The starting design was a nanobody (VHH) that had no well-defined position on its target, a two-component system response regulator from Rhodocyclales. All structures and binding effects described here were inferred by computation, not observed.

Target sequence: MSQTKTLTTERGTPLRLLVVVPEQEGESAVERHLARTAAPGCEVIGRAFTETQALHRYFQCVPDVVILDCAVVPEEPARLVGLLKRMAPGSCIIALVGAADSVAACAARALGADAVGLLDDLSGLLDKLAAADTV

Starting nanobody: QVQLQESGGGLVQPGGSLRLSCAASGFTVRKSIMRWYRQAPGEEREFVAFIRRNGDSANYADSVKGRFTISRDNGKNTLYLQMNSLKPEDTAVYFCVAKISLSLDSWGQGTQVTVSS

Backbone model:
């Protein structure tokens, strides 16, 4: 009976990601990392290079997770976290920082980032955010 | 085993309201990423609403923002979608979806919502 089917045979829909990184030619380091480590489990559905773009794209794209490279605004690291949480309290934000004990990491946690880590941590952070609590 | 069962769909006039339920078993709704999707005839599945694993945060597609509210009852292990001010454009099969892992989702069978006079 269809009611008793328990497992999907479907490959999961990718997590829909908005990537906020410093502007550069071609793919960012974040995007290359995701392609290498987390595809096909995620899909970058939008890019932003400034706080203003990030806010606009967030409401256009409706992502599952925002990946913020805190180097986007080095003078005010993690400020976007606070802005997004105020405007979209349901947002889910991973803040990428250069060091775990940095000012940016502290600011991101204080401003409410859902996860904070280094680029090398990103796939693990996504995995934790995606995992259901089974049993 | 993971199971999702939607209910609460039906026929409603424009401007009306419906509340969809998604009963979950085999995992804990409170600690899961869960979403509502919908699919109109001849169209691809469309994101509707997302609720975070840690509580009261929600996110919505622009087309439903202000009209729909996602919520959950952890005691009943059930996800809800309150749909107000319904429009004919909201006509679709609505699916409850839970991420099981980064690569896998569990989908319910869907419940039909029809908004028509």
């Amino acid at each position: 009976m269809s009611q008793t089917k328990t497992l999907t045979t479907e490959r999961g829909t990718p997590l829909r990601l908005l990537v906020v990184v410093p502007e550069q030619e071609g793919e960012s380091a974040v995007e290359r990392h995701l392609a290498r480590t987390a595809a096909p489990g995620c899909e970058v559905i939008g890019r932003a290079f400034t706080e203003t773009q990030a806010l606009h794209r967030y409401f256009q794209c409706v992502p599952d997770v925002v990946i913020l490279d805190c180097a986007v605004v080095p003078e005010e690291p993690a400020r976007l976290v606070g802005l997004l949480k105020r405007m979209a309290p349901g947002s889910c934000i991973i803040a990428l920082v250069g060091a775990a004990d940095s000012v940016a990491a502290c600011a991101a946690r204080a401003l409410g980032a859902d996860a904070v880590g280094l680029l090398d941590d990103l796939s693990g952070l996504l995995d934790k955010l995606a995992a259901a609590d089974t049993v | 085993q993971v199971q999702l069962q939607e209910s609460g769909g039906g026929l409603v006039q424009p401007g009306g309201s419906l509340r969809l339920s998604c009963a979950a078993s085999g995992f804990t709704v409170r600690k899961s990423i869960m979403r509502w999707y919908r699919q109109a005839p001849g169209e691809e599945r469309e994101f509707v609403a997302f609720i975070r694993r840690n509580g009261d945060s929600a996110n919505y597609a622009d087309s439903v923002k202000g009209r729909f509210t996602i919520s959950r009852d952890n005691g009943k292990n059930t996800l809800y979608l309150q749909m107000n001010s319904l429009k004919p454009e909201d006509t679709a099969v609505y699916f409850c979806v839970a991420k099981i892992s980064l690569s896998l989702d569990s989908w319910g069978q869907g419940t039909q919502v029809t908004v028509s006079s």

Residues were numbered sequentially along each chain, not by an antibody scheme. Each mutant was built on the running best, initially the starting design, and compared with it.

## Mutant 1: A58T

The replacement A58T fell in the binder's CDR2, where no contacts could be assigned to the alanine. The predicted change in binding was essentially nil. The mutant could not be placed reliably either, and the starting design remained the running best.

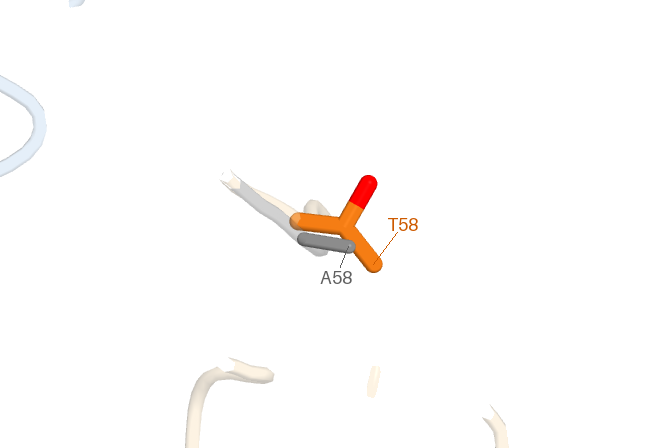
A58T, with the old binder laid onto the new pose, the old side chain gray and the new one orange; target residues, blue in close-ups, were too distant to draw. In every panel, a dashed line is a polar contact in that particular model; the discussion ignores those that don't recur across predictions.

## Mutant 2: R52I and S101G

This mutant combined R52I in CDR2 with S101G in CDR3; neither old residue had an identifiable partner. Once the pair was introduced, the modelled interaction strengthened, and both replacements were carried forward.

The binder now had a defined position, with I52 against target loop residue G90 and G101 just grazing target D127, A130 and A131. A nonpolar contact or a more flexible CDR3 may have helped, but the two effects could not be separated.

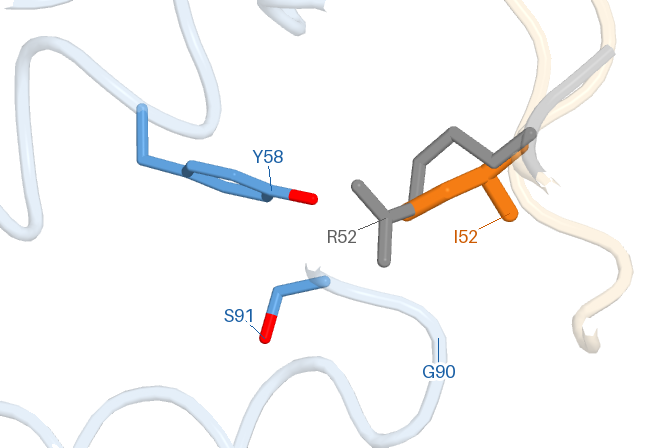
R52I with target Y58, G90 and S91, the old binder laid onto the new pose.

## Mutant 3: I33F

In CDR1, I33F replaced an isoleucine that rested against target D64. It appeared to improve predicted binding and joined the running best.

F33 kept the D64 contact and also reached target strand residues L15 and V65 and helix residues L129 and A130. The larger ring probably filled a hydrophobic hollow that isoleucine could not span. Meanwhile, binder F50 moved its contact from target D64 to R16.

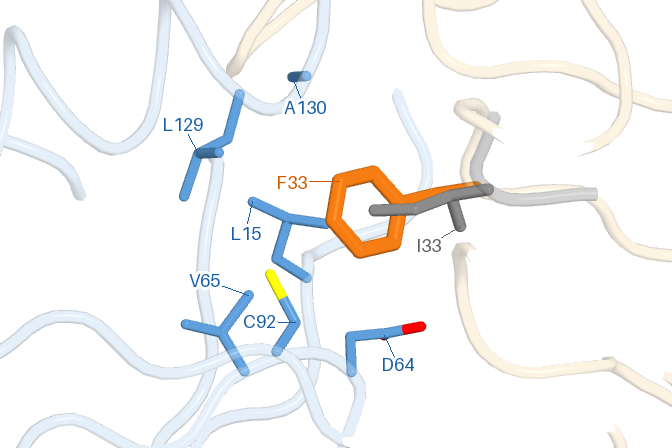
I33F among target L15, D64, V65, C92, L129 and A130.

## Mutant 4: L102K

L102K altered a CDR3 leucine that lay against target L15, A38, G41, L126 and D127, its backbone hydrogen-bonded to D127. Against the running best, the mutant was predicted to bind more weakly, so leucine stayed.

K102 kept the backbone bond, formed a salt bridge with target D127 and hydrogen-bonded to S123, but lost L15, G41 and L126. The new polar bonds apparently did not repay the lost nonpolar packing.

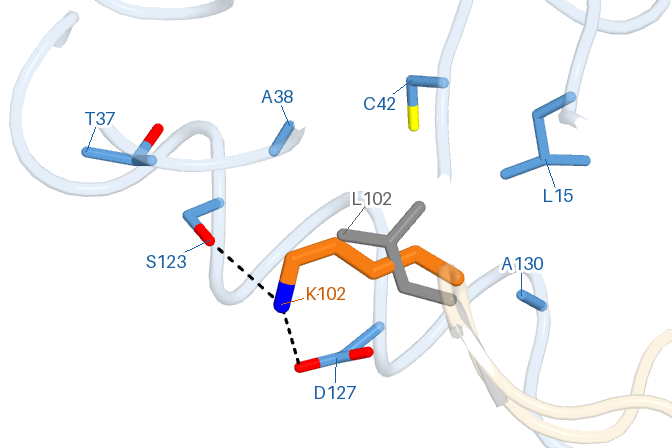
L102K near target L15, A38, C42, S123 and D127.

## Mutant 5: F27H

F27H changed a CDR1 ring that touched T134, near the target's C-terminus. The computed change in binding was negligible, and the replacement was not kept.

H27 also touched T134, suggesting that either ring could serve there. Added contacts from binder V2 to target T134 and from binder N54 to target G90 brought no evident benefit.

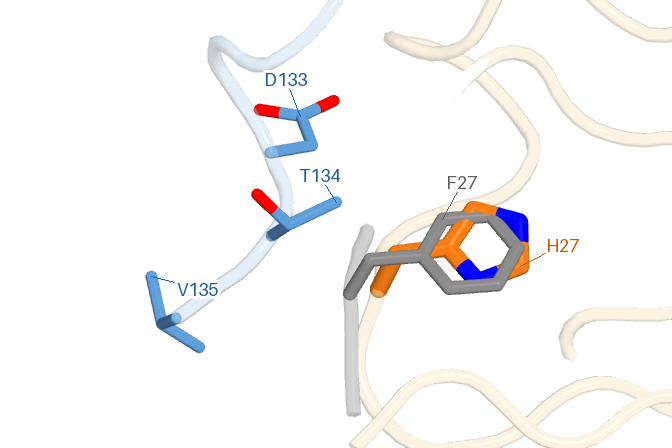
F27H beside target D133, T134 and V135.

## Mutant 6: L102V

L102V shortened the CDR3 leucine that contacted target L15, A38, G41, L126 and D127. With valine in place, the modelled interaction persisted about unaltered, and the running best kept leucine.

V102 gave up target L15 and A38 but held G41, L126 and D127, along with the backbone hydrogen bond. A smaller aliphatic side chain seemed sufficient for this site.

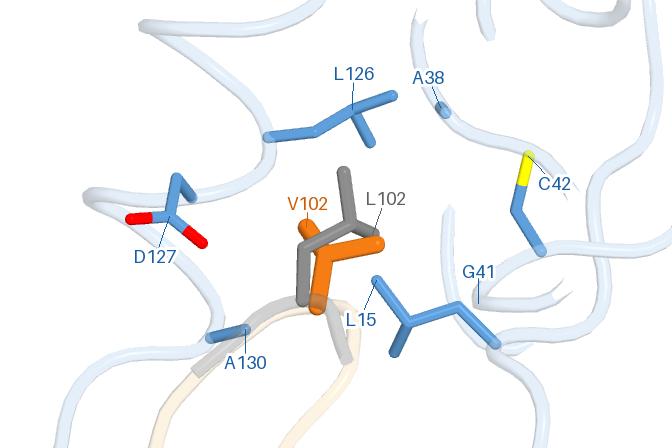
L102V with target L15, A38, G41, L126 and D127.

## Mutant 7: S103R

S103R replaced a CDR3 serine that only brushed target E10, G12 and G41. The replacement appeared to improve computed binding and was carried forward.

R103 hydrogen-bonded to the backbone of target T37 and A39, where a helix gave way to a loop. Helix ends often expose carbonyl oxygens, and arginine probably supplied the reach and the donor groups to use them.

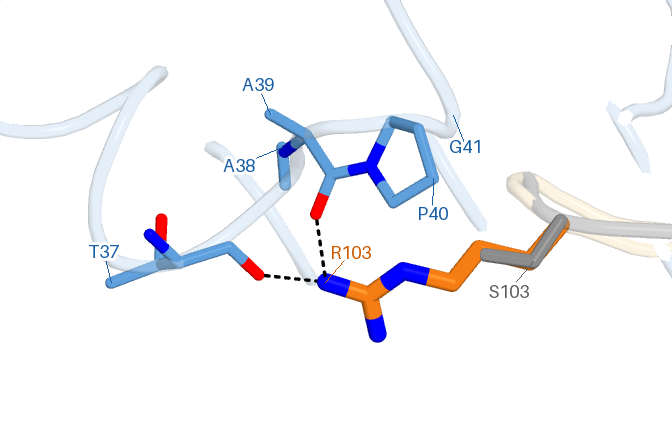
S103R beside the target stretch from T37 to G41.

## Mutant 8: F50L

In CDR2, F50L replaced a ring that leaned on target R16 and V62. Compared with the running best, this mutant was predicted to bind more tightly, and it took over that role.

L50 retained only R16. Elsewhere, binder R35 and Y37 gained hydrogen bonds to target T13, and the backbone of binder L4 bonded to target T4, while binder W107 left T13. The smaller side chain may have let the surrounding surface settle more favorably, an indirect benefit.

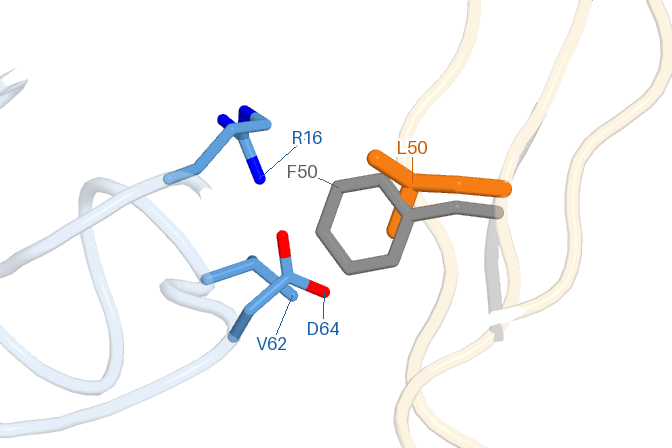
F50L with target R16, V62 and D64.

## Mutant 9: L102Y

L102Y put an aromatic ring in place of the CDR3 leucine, which by now touched target A38, G41, S123, L126 and D127. The predicted change in binding was a decrease, and the mutant was set aside.

Y102 kept those neighbors and hydrogen-bonded to target T9 and T37, but its backbone bond to D127 disappeared. Binder R35 and Y37 also lost their bonds to the target T13 side chain. Taken with lysine and valine, this suggested a site suited to a modest aliphatic group.

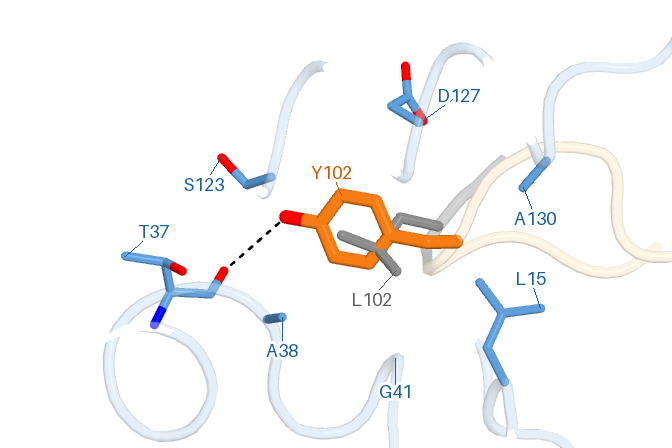
L102Y near target T37, A38, G41, S123 and D127.

## Mutant 10: R35N

R35N replaced a CDR1 arginine that formed a salt bridge with target D64, lay against T13, and hydrogen-bonded to T13 and the P14 backbone. Once asparagine was introduced, the predicted interaction weakened, so arginine stayed.

N35 made only glancing contact with target T13, and binder Y37 lost its bond to that residue, although binder D105 gained one. Asparagine, being short and neutral, probably could not link the target's T13 and D64 loops.

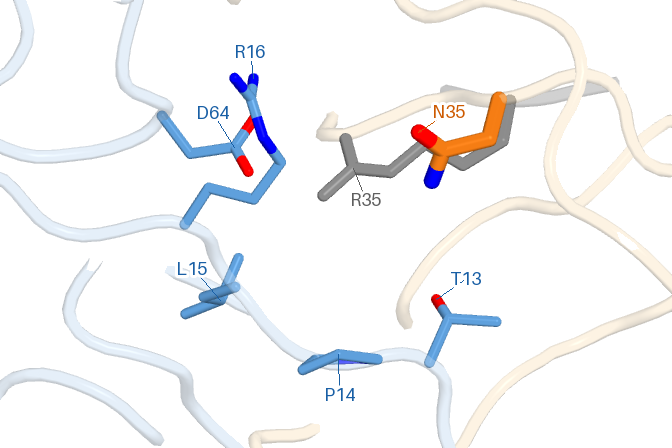
R35N with target T13, P14, L15, R16 and D64.

## Mutant 11: R35T

R35T put threonine in place of the same arginine, the partner of target T13, P14 and D64. It appeared to impair predicted binding severely and was discarded.

T35 held no lasting contact, and the binder shifted. Binder R53 lost its salt bridge to target D114, while binder R45 found one with target E10. Both replacements at position 35 pointed to arginine as an anchor, and the shift may explain why threonine cost more.

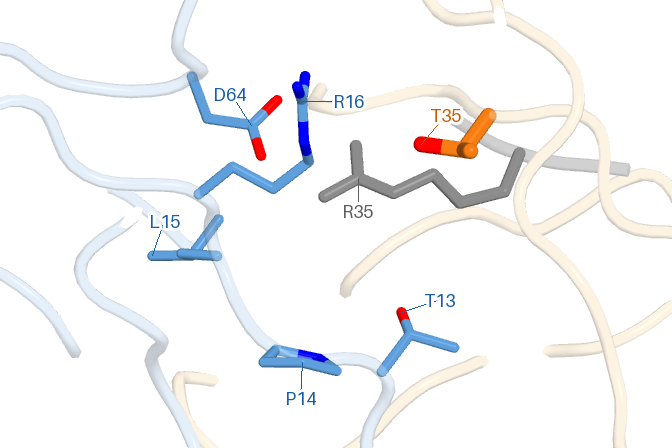
R35T with target T13, P14, L15, R16 and D64.

## Mutant 12: F33I

F33I restored the original CDR1 residue in place of the ring that contacted target L15, D64, V65 and A130. Set against the running best, the mutant was predicted to bind far more weakly, and phenylalanine stayed.

I33 touched only D64, and binder Y37 lost its hydrogen bonds to target G12 and T13. This reversal supported the earlier inference that the ring filled a hydrophobic hollow.

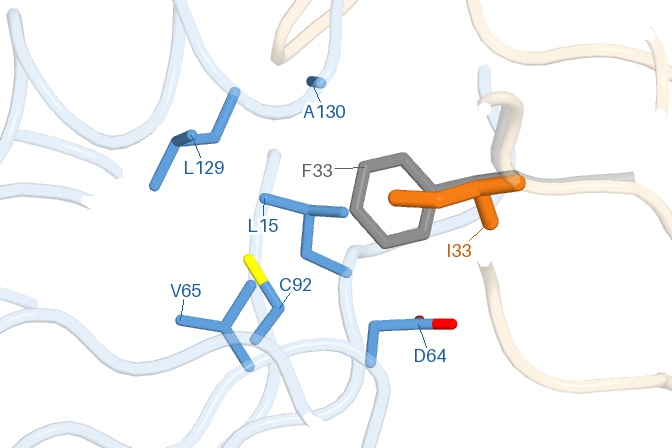
F33I among target L15, D64, V65, C92, L129 and A130.

## Mutant 13: D105T

D105T changed a CDR3 aspartate that paired backbone to backbone with target L7 and hydrogen-bonded to T9 and the T13 backbone. The computed effect on binding was a decrease, and the running best stood.

T105 paired with target T9 instead, a partner that binder R103 lost, and binder W107 now paired with target L7. The pairing along the target's N-terminal strand had apparently slipped, suggesting that the aspartate side chain helped to set its register.

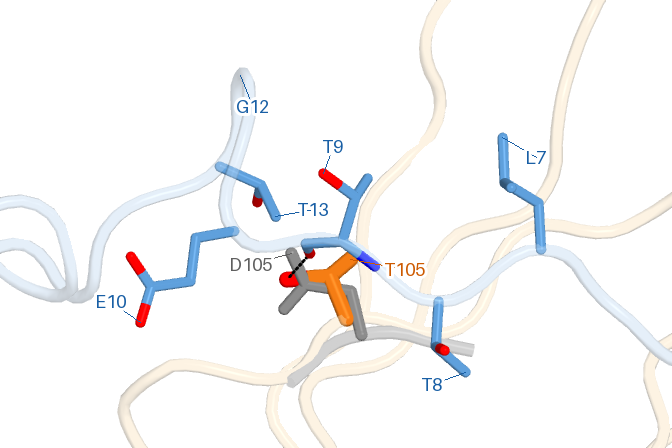
D105T alongside target L7, T8, T9, E10, G12 and T13.

## Mutant 14: R53L

R53L replaced a CDR2 arginine that formed a salt bridge with target loop residue D114. Once leucine was introduced, the modelled interaction weakened, and the replacement was dropped.

L53 rested against target C92, and binder Y37 lost its hydrogen bond to target T13. The new nonpolar contact was probably a poor exchange for the charge pair.

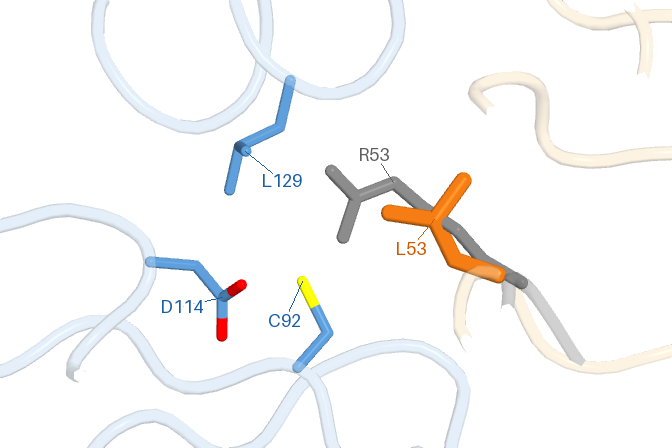
R53L near target C92, D114 and L129.

## Mutant 15: F33L and K99R

This mutant combined F33L in CDR1 with K99R in CDR3. F33 had touched target L15, D64, V65 and A130, while K99 had lain against target T13 and L15 and hydrogen-bonded to T9 and the T13 backbone. Together the replacements appeared to impair predicted binding greatly, and neither was kept.

The binder could no longer be placed reliably, so no new contacts explained the result. Both old residues had met target L15, and disturbing that shared patch may have mattered, but neither replacement could be blamed alone.

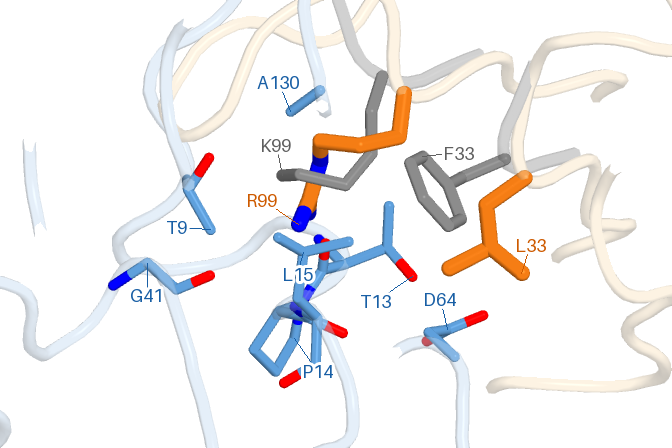
K99R and F33L, the mutant laid onto the earlier design's pose, with target T9, T13, L15, D64 and A130.

## The final design and the target's preferences

The overall best was mutant 8, which carried I33F, F50L, R52I, S101G and S103R. It was predicted to bind far better than the starting design, through a confidently modelled interface.

Final nanobody: QVQLQESGGGLVQPGGSLRLSCAASGFTVRKSFMRWYRQAPGEEREFVALIIRNGDSANYADSVKGRFTISRDNGKNTLYLQMNSLKPEDTAVYFCVAKIGLRLDSWGQGTQVTVSS

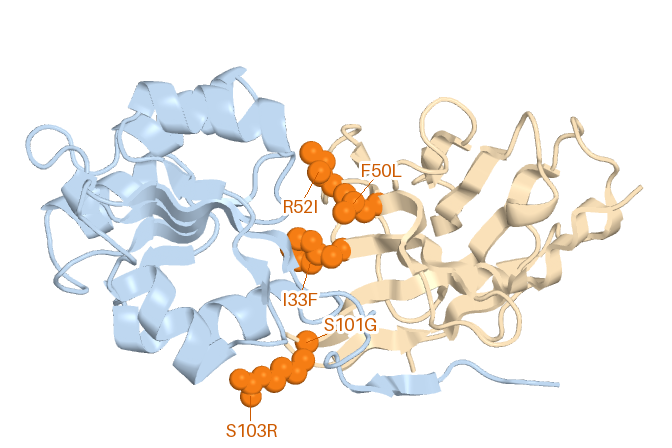
The whole final complex, with the target pale blue, the binder pale orange and the side chains that differed from the start as orange spheres.

The predictions favored a binder that combined hydrophobic packing with well-placed polar anchors. For packing, they favored phenylalanine at binder position 33, against target L15, V65 and A130, and leucine or valine at 102, beside target L126. Leucine was preferred to phenylalanine at 50. Binder I52 and G101 were supported only as a pair.

For polar anchoring, they favored arginine at binder position 35 for target T13, P14 and D64, at 53 for target D114, and at 103 for the backbone of target T37 and A39. Aspartate at 105 appeared to keep the binder aligned with the target's N-terminal strand. Binder Y37 and K99 also held the target loop around T13, though neither was replaced on its own.

The predictions argued against isoleucine at 33, lysine or tyrosine at 102, short neutral residues at 35, leucine at 53, threonine at 105, and F33L combined with K99R. New contacts often failed to make up for disturbing an established anchor.